User: Which surface does the binder cover? The target is a RusA family crossover junction endodeoxyribonuclease from Veillonellaceae, and the binder is a 70-residue minibinder.

Target sequence: MDFIVDGKPQGKQRPRFSRISKTVYTPTKTAKYEKQIAKTYAESGGKCIPADCYVSVSVSAFFPVPKSYSKKKREDCLERVLRPDKKPDMDNILKVVLDALNEVAYEDDKQVVELIGRKYYTESDGYLWISVSEVKV

Starting binder: QLSPAARSVLDAWDAVADPIDDAMDAVEERRDAGRIGPDPFAELLDRLYYRYRASKRFFFRRIRRLQRAA

Predicted starting complex, target first:
């Protein structure tokens, strides 16, 4: 199943350690993005893949081309000659998606045995294209 | 797509999760204003995020049951 999450791609921000609580914490922006991803999957009719099934997840992150880029540089971005190479890092994008879909698209993220991430530019304000499927063996 | 029953459960989750998002915003605004130190800030956000995850688990368990019954 494929679905689109509108908005400039975000990554899971690094947890910070609290000396008082002896725990890590997650920034609010990350929690809101996780909620958006989970809600979008459910609203698109996405189902939870059973716990005894393997899962494949693919995430293509589409970033807006910076307005400061020249016409030539913008064209290179849209033709995929140039790829996004700044924050958020691809691994952090994958992490936020996997955490958001846990208990939603699968019961436990240990079910995910195939994981693919790509960064692209887009003319829009940005989005994620996410694919979740059962791996048939 | 989403059945009326499953939509109702998802809407109920929004009603629980939206106040948690608002509380997290308020804690971050206090930090940005310099009105809360780093340790109380981390503790409050950790507790709010735990409540968010618990709400997600609770409501999506119900959505799964409805999807499997359909």
């Amino acid at each position: 199943m494929d679905f689109i999450v509108d908005g400039k791609p975000q990554g899971k921000q690094r947890p910070r350690f609290s000396r008082i609580s002896k725990t890590v914490y997650t920034p609010t922006k990350t929690a809101k993005y996780e909620k958006q991803i989970a809600k979008t999957y459910a609203e698109s009719g996405g189902k939870c893949i059973p716990a005894d099934c393997y899962v494949s997840v693919s995430v293509s992150a589409f970033f807006p081309v910076p307005k400061s880029y020249s016409k030539k540089k913008r064209e290179d971005c849209l033709e995929r000659v140039l790829r996004p190479d700044k924050k958020p890092d691809m691994d952090n994008i994958l992490k936020v998606v996997l955490d958001a879909l846990n208990e939603v698209a699968y019961e436990d993220d240990k079910q995910v045995v195939e994981l693919i991430g790509r960064k692209y530019y887009t003319e829009s304000d940005g989005y994620l294209w996410i694919s979740v499927s059962e791996v048939k063996v | 797509q989403l059945s009326p029953a499953a939509r109702s459960v998802l809407d109920a989750w929004d009603a629980v999760a939206d106040p948690i998002d608002d509380a997290m915003d308020a804690v971050e605004e206090r930090r940005d204003a310099g009105r809360i130190g780093p340790d109380p800030f981390a503790e409050l956000l950790d507790r709010l995020y735990y409540r968010y995850r618990a709400s997600k688990r609770f409501f999506f368990r119900r959505i799964r049951r409805l999807q499997r019954a359909a």

Expert: It covers a lysine-rich target helix running from Thr28 to Ser44, the loops at either end, and a neighboring patch from Asp99 to Glu107. The binder's first helix follows the target helix, while its second stretches from target Tyr25 to Glu107. All structures here are models, so every effect on binding is a prediction, not a measurement. Each trial is compared with the reference, the best design so far.

User: What does Arg57Tyr + Arg64Leu do to the starting binder?

Expert: Predicted affinity is much lower. Both arginines engage target Glu103, Arg57 through a salt bridge and Arg64 through a hydrogen bond to its backbone. Tyrosine still lies against Glu103 and leucine against target Cys48, but those polar links vanish, which probably explains the drop.

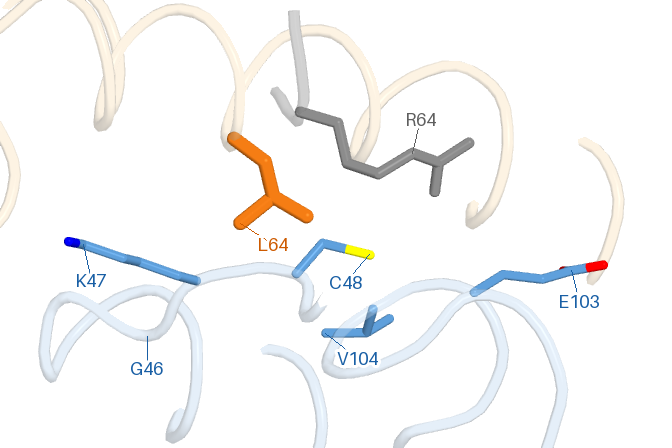
Arg64Leu is shown near target Cys48 and Glu103, with the old side chain gray, the new one orange and target residues blue. In every panel, a dashed line is a polar contact in that particular model; the text counts only contacts that most of the models share.

User: What about Arg7Ile + Phe41Pro + Gln67Arg?

Expert: This is computed to be strongly unfavorable. Ile7 gives up the salt bridge to target Glu43, and Pro41 loses phenylalanine's contact with target Tyr25; proline may also disturb the second helix. Arg67 retains glutamine's contacts with target Gly46 and Lys47, making it a less obvious suspect.

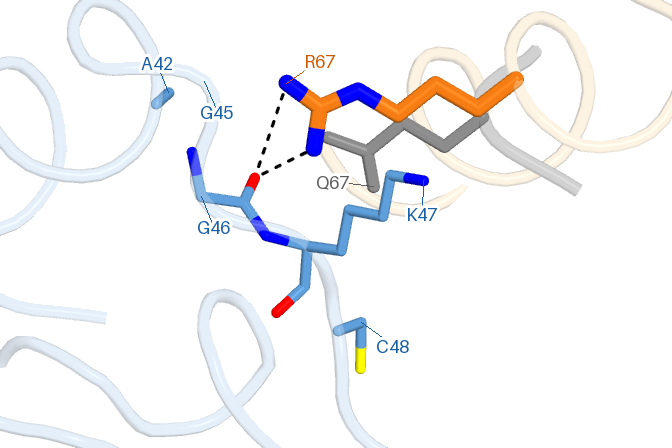
Gln67Arg appears beside target Gly46, Lys47 and Cys48.

User: And Leu45Met + Lys56Arg?

Expert: Predicted affinity is higher, and this becomes the reference. Flexible Met45 reaches target Pro27 as well as Tyr25. Arg56 preserves lysine's hydrogen bonds to the backbone of target Asp99, Ala100 and Asn102, rests against Ala100 and adds a salt bridge to Glu103, plausibly thanks to its longer reach and broad charged tip. Binder Arg53 also pairs with Glu103. Either mutation could supply the gain.

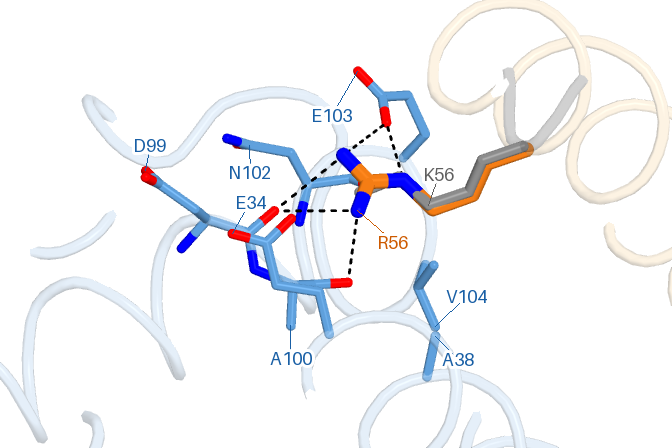
Lys56Arg is drawn with target Asp99, Ala100, Asn102 and Glu103.

User: How does Leu2Val + Arg53Glu + Arg56Glu compare?

Expert: It is computed to be very unfavorable, and no reliable bound arrangement emerges. In the reference, Leu2 touches target Ala42 and both arginines pair with target Glu103. Glutamates would likely repel that residue, and cannot donate hydrogen bonds to the backbone oxygens around position 56.

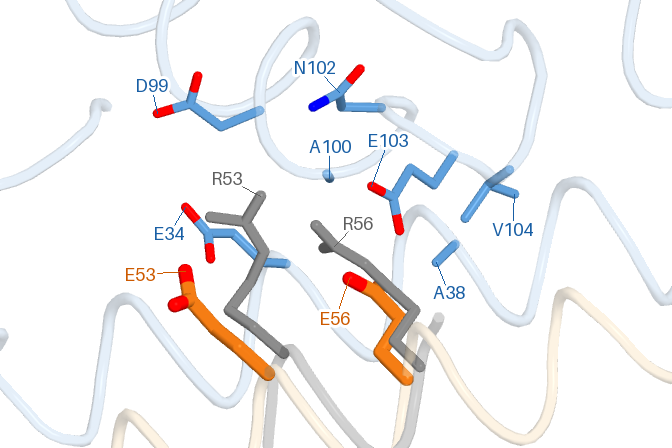
Arg56Glu and Arg53Glu are shown with target Asp99, Asn102 and Glu103.

User: What happens with Leu10Ile + Asp39Leu?

Expert: Predicted affinity is lower. Ile10, branched closer to the backbone, still meets target Lys39 and Ala42 but misses Glu43. Leu39 only grazes target Ser21, whereas aspartate hydrogen-bonds to Ser18 and the Ser21 backbone. Both poorer fit and lost polarity may contribute.

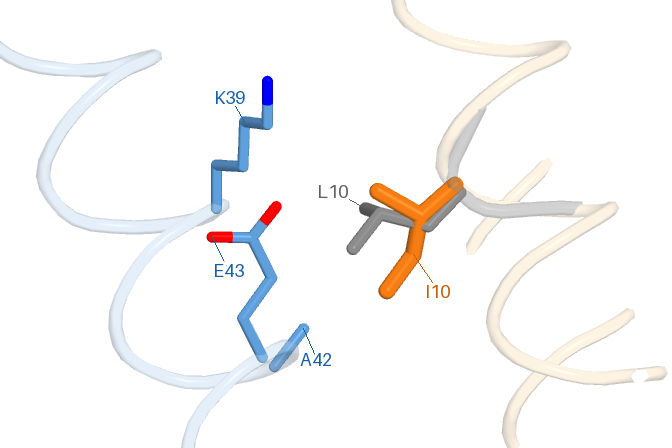
Leu10Ile sits beside target Lys39, Ala42 and Glu43.

User: What is the effect of Arg7Lys + Asp18Glu + Ala42Val?

Expert: The combination is computed to be unfavorable. Lys7 keeps the salt bridge to target Glu43 without arginine's close packing, and the longer Glu18 loses its bridge to target Lys35. Binder Val42 shifts from target Thr23 to Tyr25. Preserving charge apparently does not guarantee the same geometry.

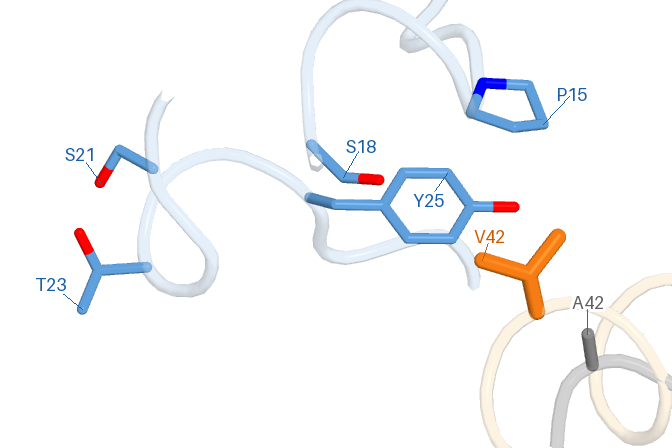
Ala42Val is shown near target Ser21, Thr23 and Tyr25.

User: And Trp13Tyr + Arg56Lys?

Expert: These give lower predicted affinity. Tryptophan's broad ring covers target Lys35 and Ala38, while the smaller tyrosine only brushes Lys35 and Lys39. Lys56 retains the backbone hydrogen bonds but loses contact with target Glu103 and Val104. Both positions seem to prefer the larger residue, though their effects are not separated.

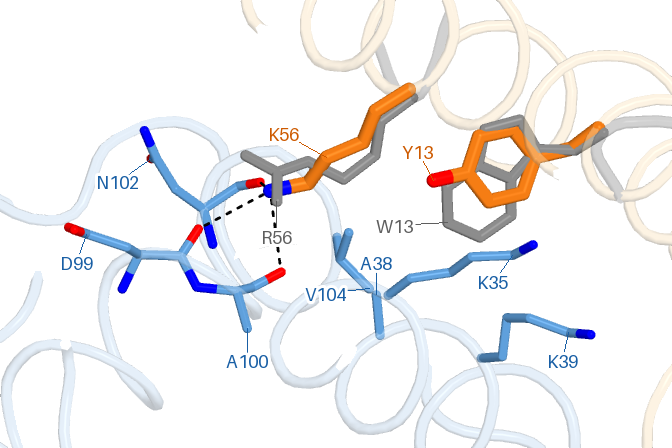
Arg56Lys and Trp13Tyr appear with target Lys35, Ala38, Asp99 and Asn102.

User: What does Leu10Gln + Tyr49Asn + Tyr52Met do?

Expert: Predicted affinity is far lower, with no trustworthy placement of the binder. Reference Tyr49 lies against target Thr26 and Ala31 while hydrogen-bonding to Lys12 and Glu34, a span asparagine probably cannot cover. The trial also removes the ring beside target Lys35 and puts a polar group in Leu10's nonpolar contact.

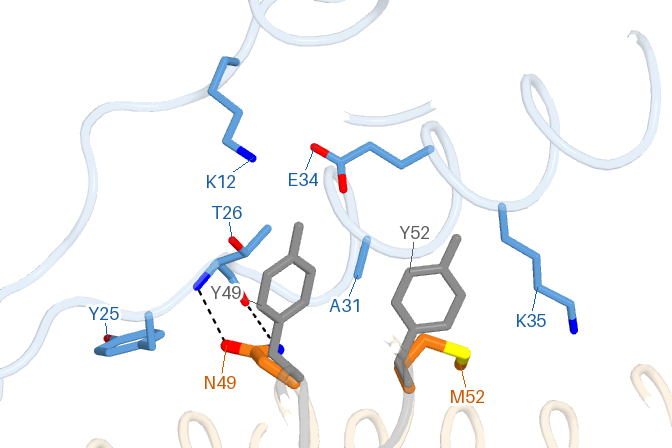
Tyr49Asn and Tyr52Met are drawn with target Lys12, Ala31, Glu34 and Lys35.

User: How about Glu28Asp + Met45Val + Tyr49His?

Expert: That set is computed to be highly unfavorable. Asp28 bonds to the side chain of target Thr28 but no longer to its backbone, and Val45 trades target Pro27 for Thr28. His49 bonds to the target's Thr26 backbone but loses Lys12, Ala31 and Glu34. Shorter side chains appear to lack the necessary reach.

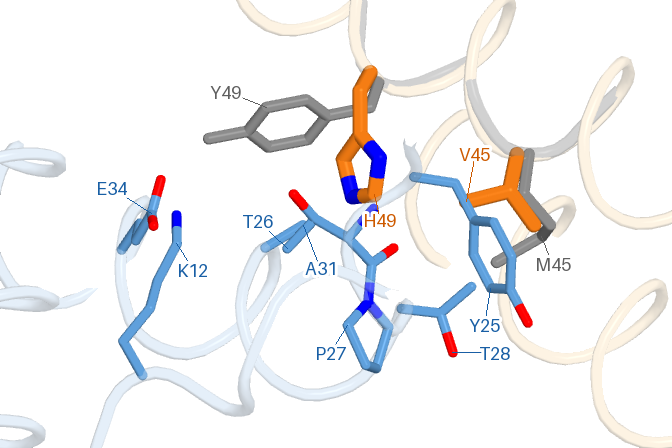
Tyr49His and Met45Val are shown among target Lys12, Tyr25, Thr26, Pro27 and Glu34.

User: What comes of Leu2Asn + Glu28Asn + Arg31Met?

Expert: Predicted affinity is lower. Asn2 swaps packing against target Ala42 for a backbone hydrogen bond, and Met31 settles against target Tyr25, but Asn28 loses glutamate's hydrogen bonds to target Thr28. That threonine begins a helix, where exposed backbone NH groups welcome a negative charge, so this loss may outweigh the gains.

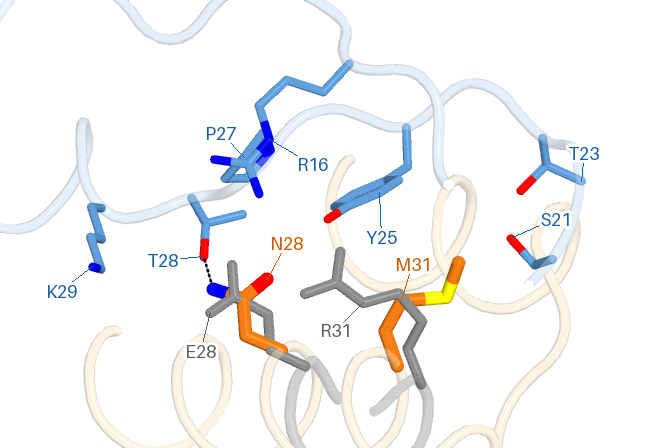
Glu28Asn and Arg31Met appear near target Tyr25, Pro27, Thr28 and Lys29.

User: And Glu43Asp + Arg53Val + Arg57Asn?

Expert: Predicted affinity is essentially unchanged, so the reference stays. Binder Glu43 has only a marginal contact with target Thr23 to lose. Val53 drops the salt bridge to target Glu103, but Asn57 still touches that residue and binder Arg61 now pairs with it, perhaps compensating.

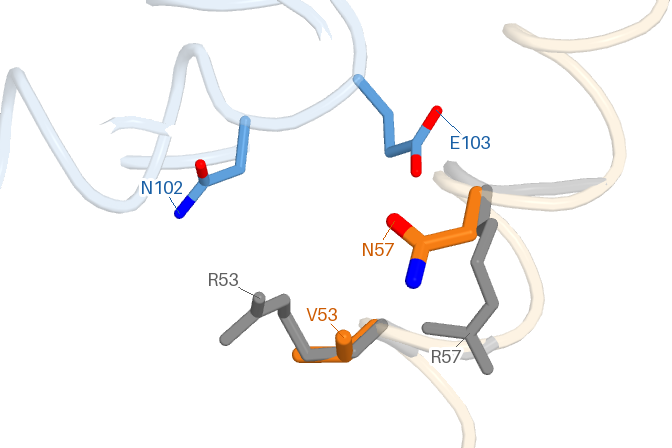
Arg57Asn and Arg53Val are drawn beside target Asn102 and Glu103.

User: What about Asp14Ser + Asp46Ser + Tyr52Phe?

Expert: This is computed to be favorable and becomes the reference, which also retains Met45 and Arg56. Ser14 replaces salt bridges to target Lys35 and Lys39 with a hydrogen bond to Lys39. Ser46 bonds to the backbone of target Val24, which aspartate only skims. Phe52 gives up a hydrogen bond to the target's Lys35 backbone but lies against both Glu34 and Lys35. Better local fit may offset the lost charge pairs, though no single mutation can be credited.

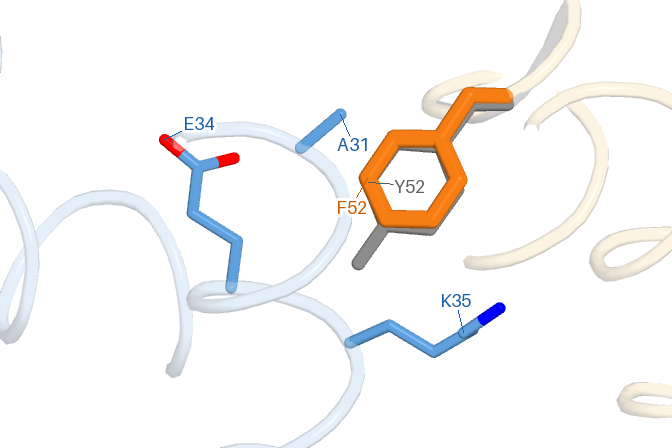
Tyr52Phe is shown against target Ala31, Glu34 and Lys35.

User: How does Met24Phe + Glu28Lys + Phe52Val fare?

Expert: The result is lower predicted affinity. Phe24 gains target Pro27 but loses a backbone hydrogen bond to Thr28. Lys28 also loses its bonds to that threonine, bringing positive charge to a helix end that should prefer negative. The smaller Val52 keeps target Lys35 but loses Glu34.

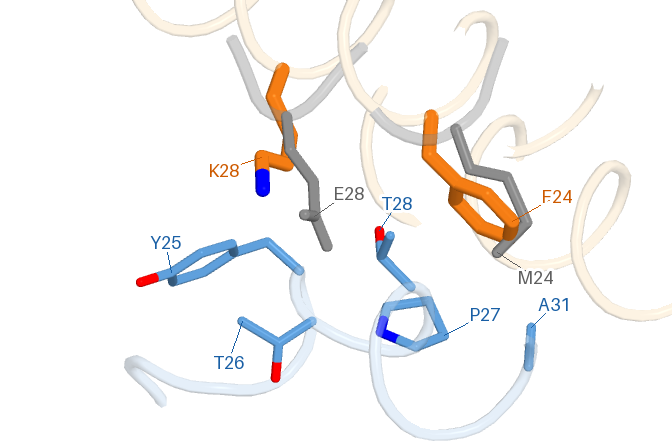
Met24Phe and Glu28Lys appear with target Pro27, Thr28 and Ala31.

User: And Asp18Tyr + Asp25Gln?

Expert: The pair is computed to be unfavorable. The aspartates form salt bridges with target Lys35 and Lys32, respectively. Tyr18 merely leans on Lys35 and Gln25 just brushes target Thr28, suggesting that neutral contact is a poor substitute for charge along this stretch.

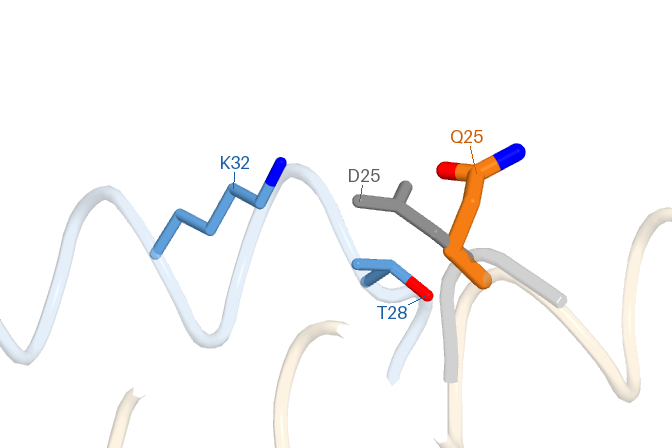
Asp25Gln is drawn near target Thr28 and Lys32.

User: What does Phe60Val + Arg68His do?

Expert: Predicted affinity is sharply lower, and the binder's position becomes uncertain. Reference Phe60 fills a hydrophobic patch formed by target Ala38, Ala42 and Val104, which valine is probably too small to span. Histidine, shorter and mostly neutral, is unlikely to reproduce Arg68's salt bridge to target Glu107.

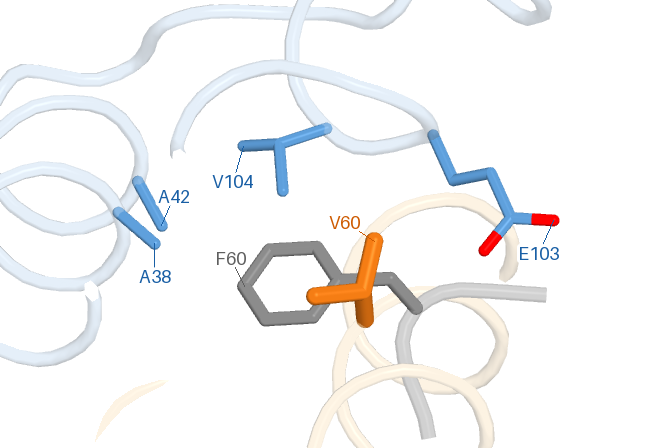
Phe60Val is shown with target Ala38, Ala42 and Val104.

User: What about Leu10Gln + Glu28Val + Arg68Tyr?

Expert: Together they are computed to be strongly unfavorable. Gln10 touches target Lys39 and hydrogen-bonds to Glu43 but leaves Ala42, and Val28 cannot make glutamate's bonds to target Thr28. Tyr68 exchanges the bridge to target Glu107 for contacts with Lys47 and Cys48. The new contacts seem worth less than the old.

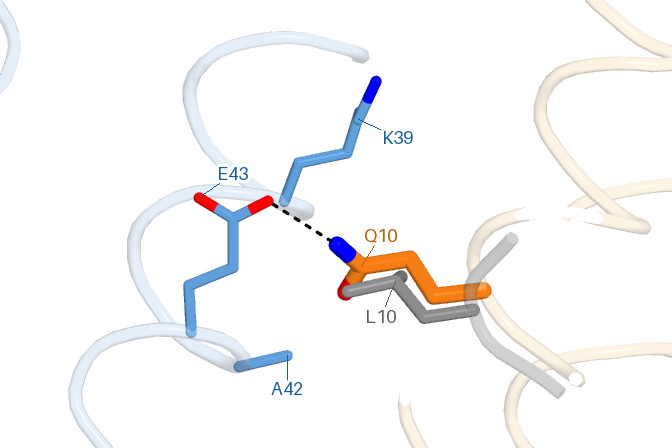
Leu10Gln appears beside target Lys39, Ala42 and Glu43.

User: And Asp21Gln + Glu28Gln?

Expert: Predicted affinity is lower. Gln21 touches target Lys32 and Lys35 and bonds to the Ala31 backbone, but forfeits the salt bridge to Lys35. Gln28 matches glutamate's length yet loses its hydrogen bonds to target Thr28, hinting that charge matters there as well as reach.

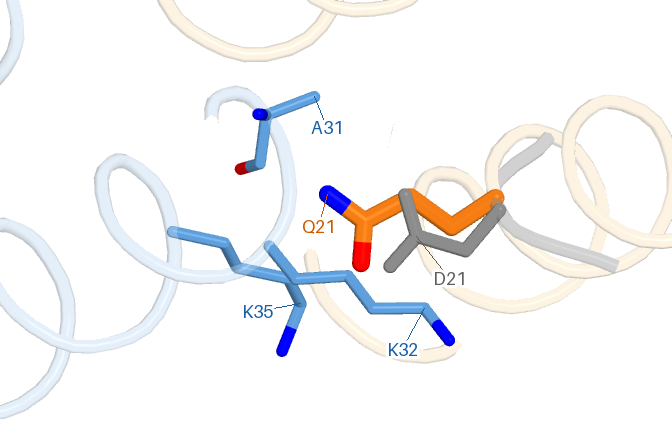
Asp21Gln is drawn with target Ala31, Lys32 and Lys35.

User: What happens with Met45Leu + Arg56Lys + Gln67Glu?

Expert: This is computed to be very unfavorable. Leu45 loses target Tyr25 and Pro27, and Lys56 loses the bridge to target Glu103, although binder Arg61 picks one up. Glu67 gains a salt bridge to target Lys47 but cannot donate glutamine's hydrogen bond to the Gly46 backbone. The reversions plausibly undo the earlier gain, but the contacts do not fully explain so large a drop.

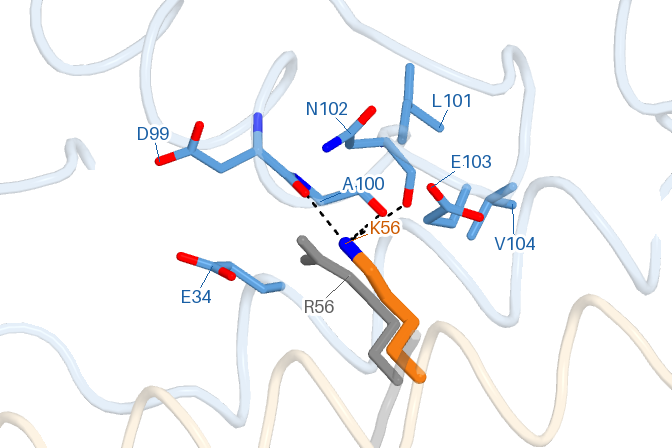
Arg56Lys is shown among target Asp99, Ala100, Asn102 and Glu103.

User: Which design is best overall?

Expert: It is the one carrying Asp14Ser + Leu45Met + Asp46Ser + Tyr52Phe + Lys56Arg. Its predicted affinity is much higher than the starting binder's, and its interface is modeled with confidence.

Final binder: QLSPAARSVLDAWSAVADPIDDAMDAVEERRDAGRIGPDPFAELMSRLYYRFRASRRFFFRRIRRLQRAA

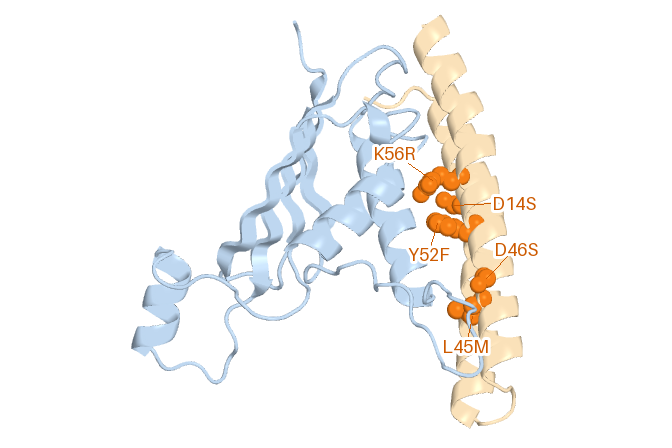
The whole final complex shows the target in pale blue, the binder in pale orange and the side chains that differ from the start as orange spheres.

User: So what does this target want from a binder?

Expert: The predictions favor a large nonpolar core flanked by well-placed charges, although every trial combines mutations, so individual preferences are inferences. Binder Leu10, Trp13, Phe52 and Phe60 cover the target helix, with Phe60 also reaching Val104. Met45 spans target Tyr25 and Pro27, and Tyr49 combines a ring with a hydroxyl that reaches target Lys12 and Glu34.

On the first helix, the predictions favor aspartates at 18, 21 and 25 facing target Lys35 and Lys32, glutamate at 28 for target Thr28, and arginine at 7 for target Glu43. On the second, they favor Arg56 and Arg64 at the target's backbone oxygens around Glu103, and Arg68 at Glu107. Small serines suit binder positions 14 and 46, while 43, 53 and 57 look more tolerant.

The changes to avoid are shrinking the core side chains, shortening or neutralizing Glu28, placing acids opposite target Glu103, and putting proline in the second helix.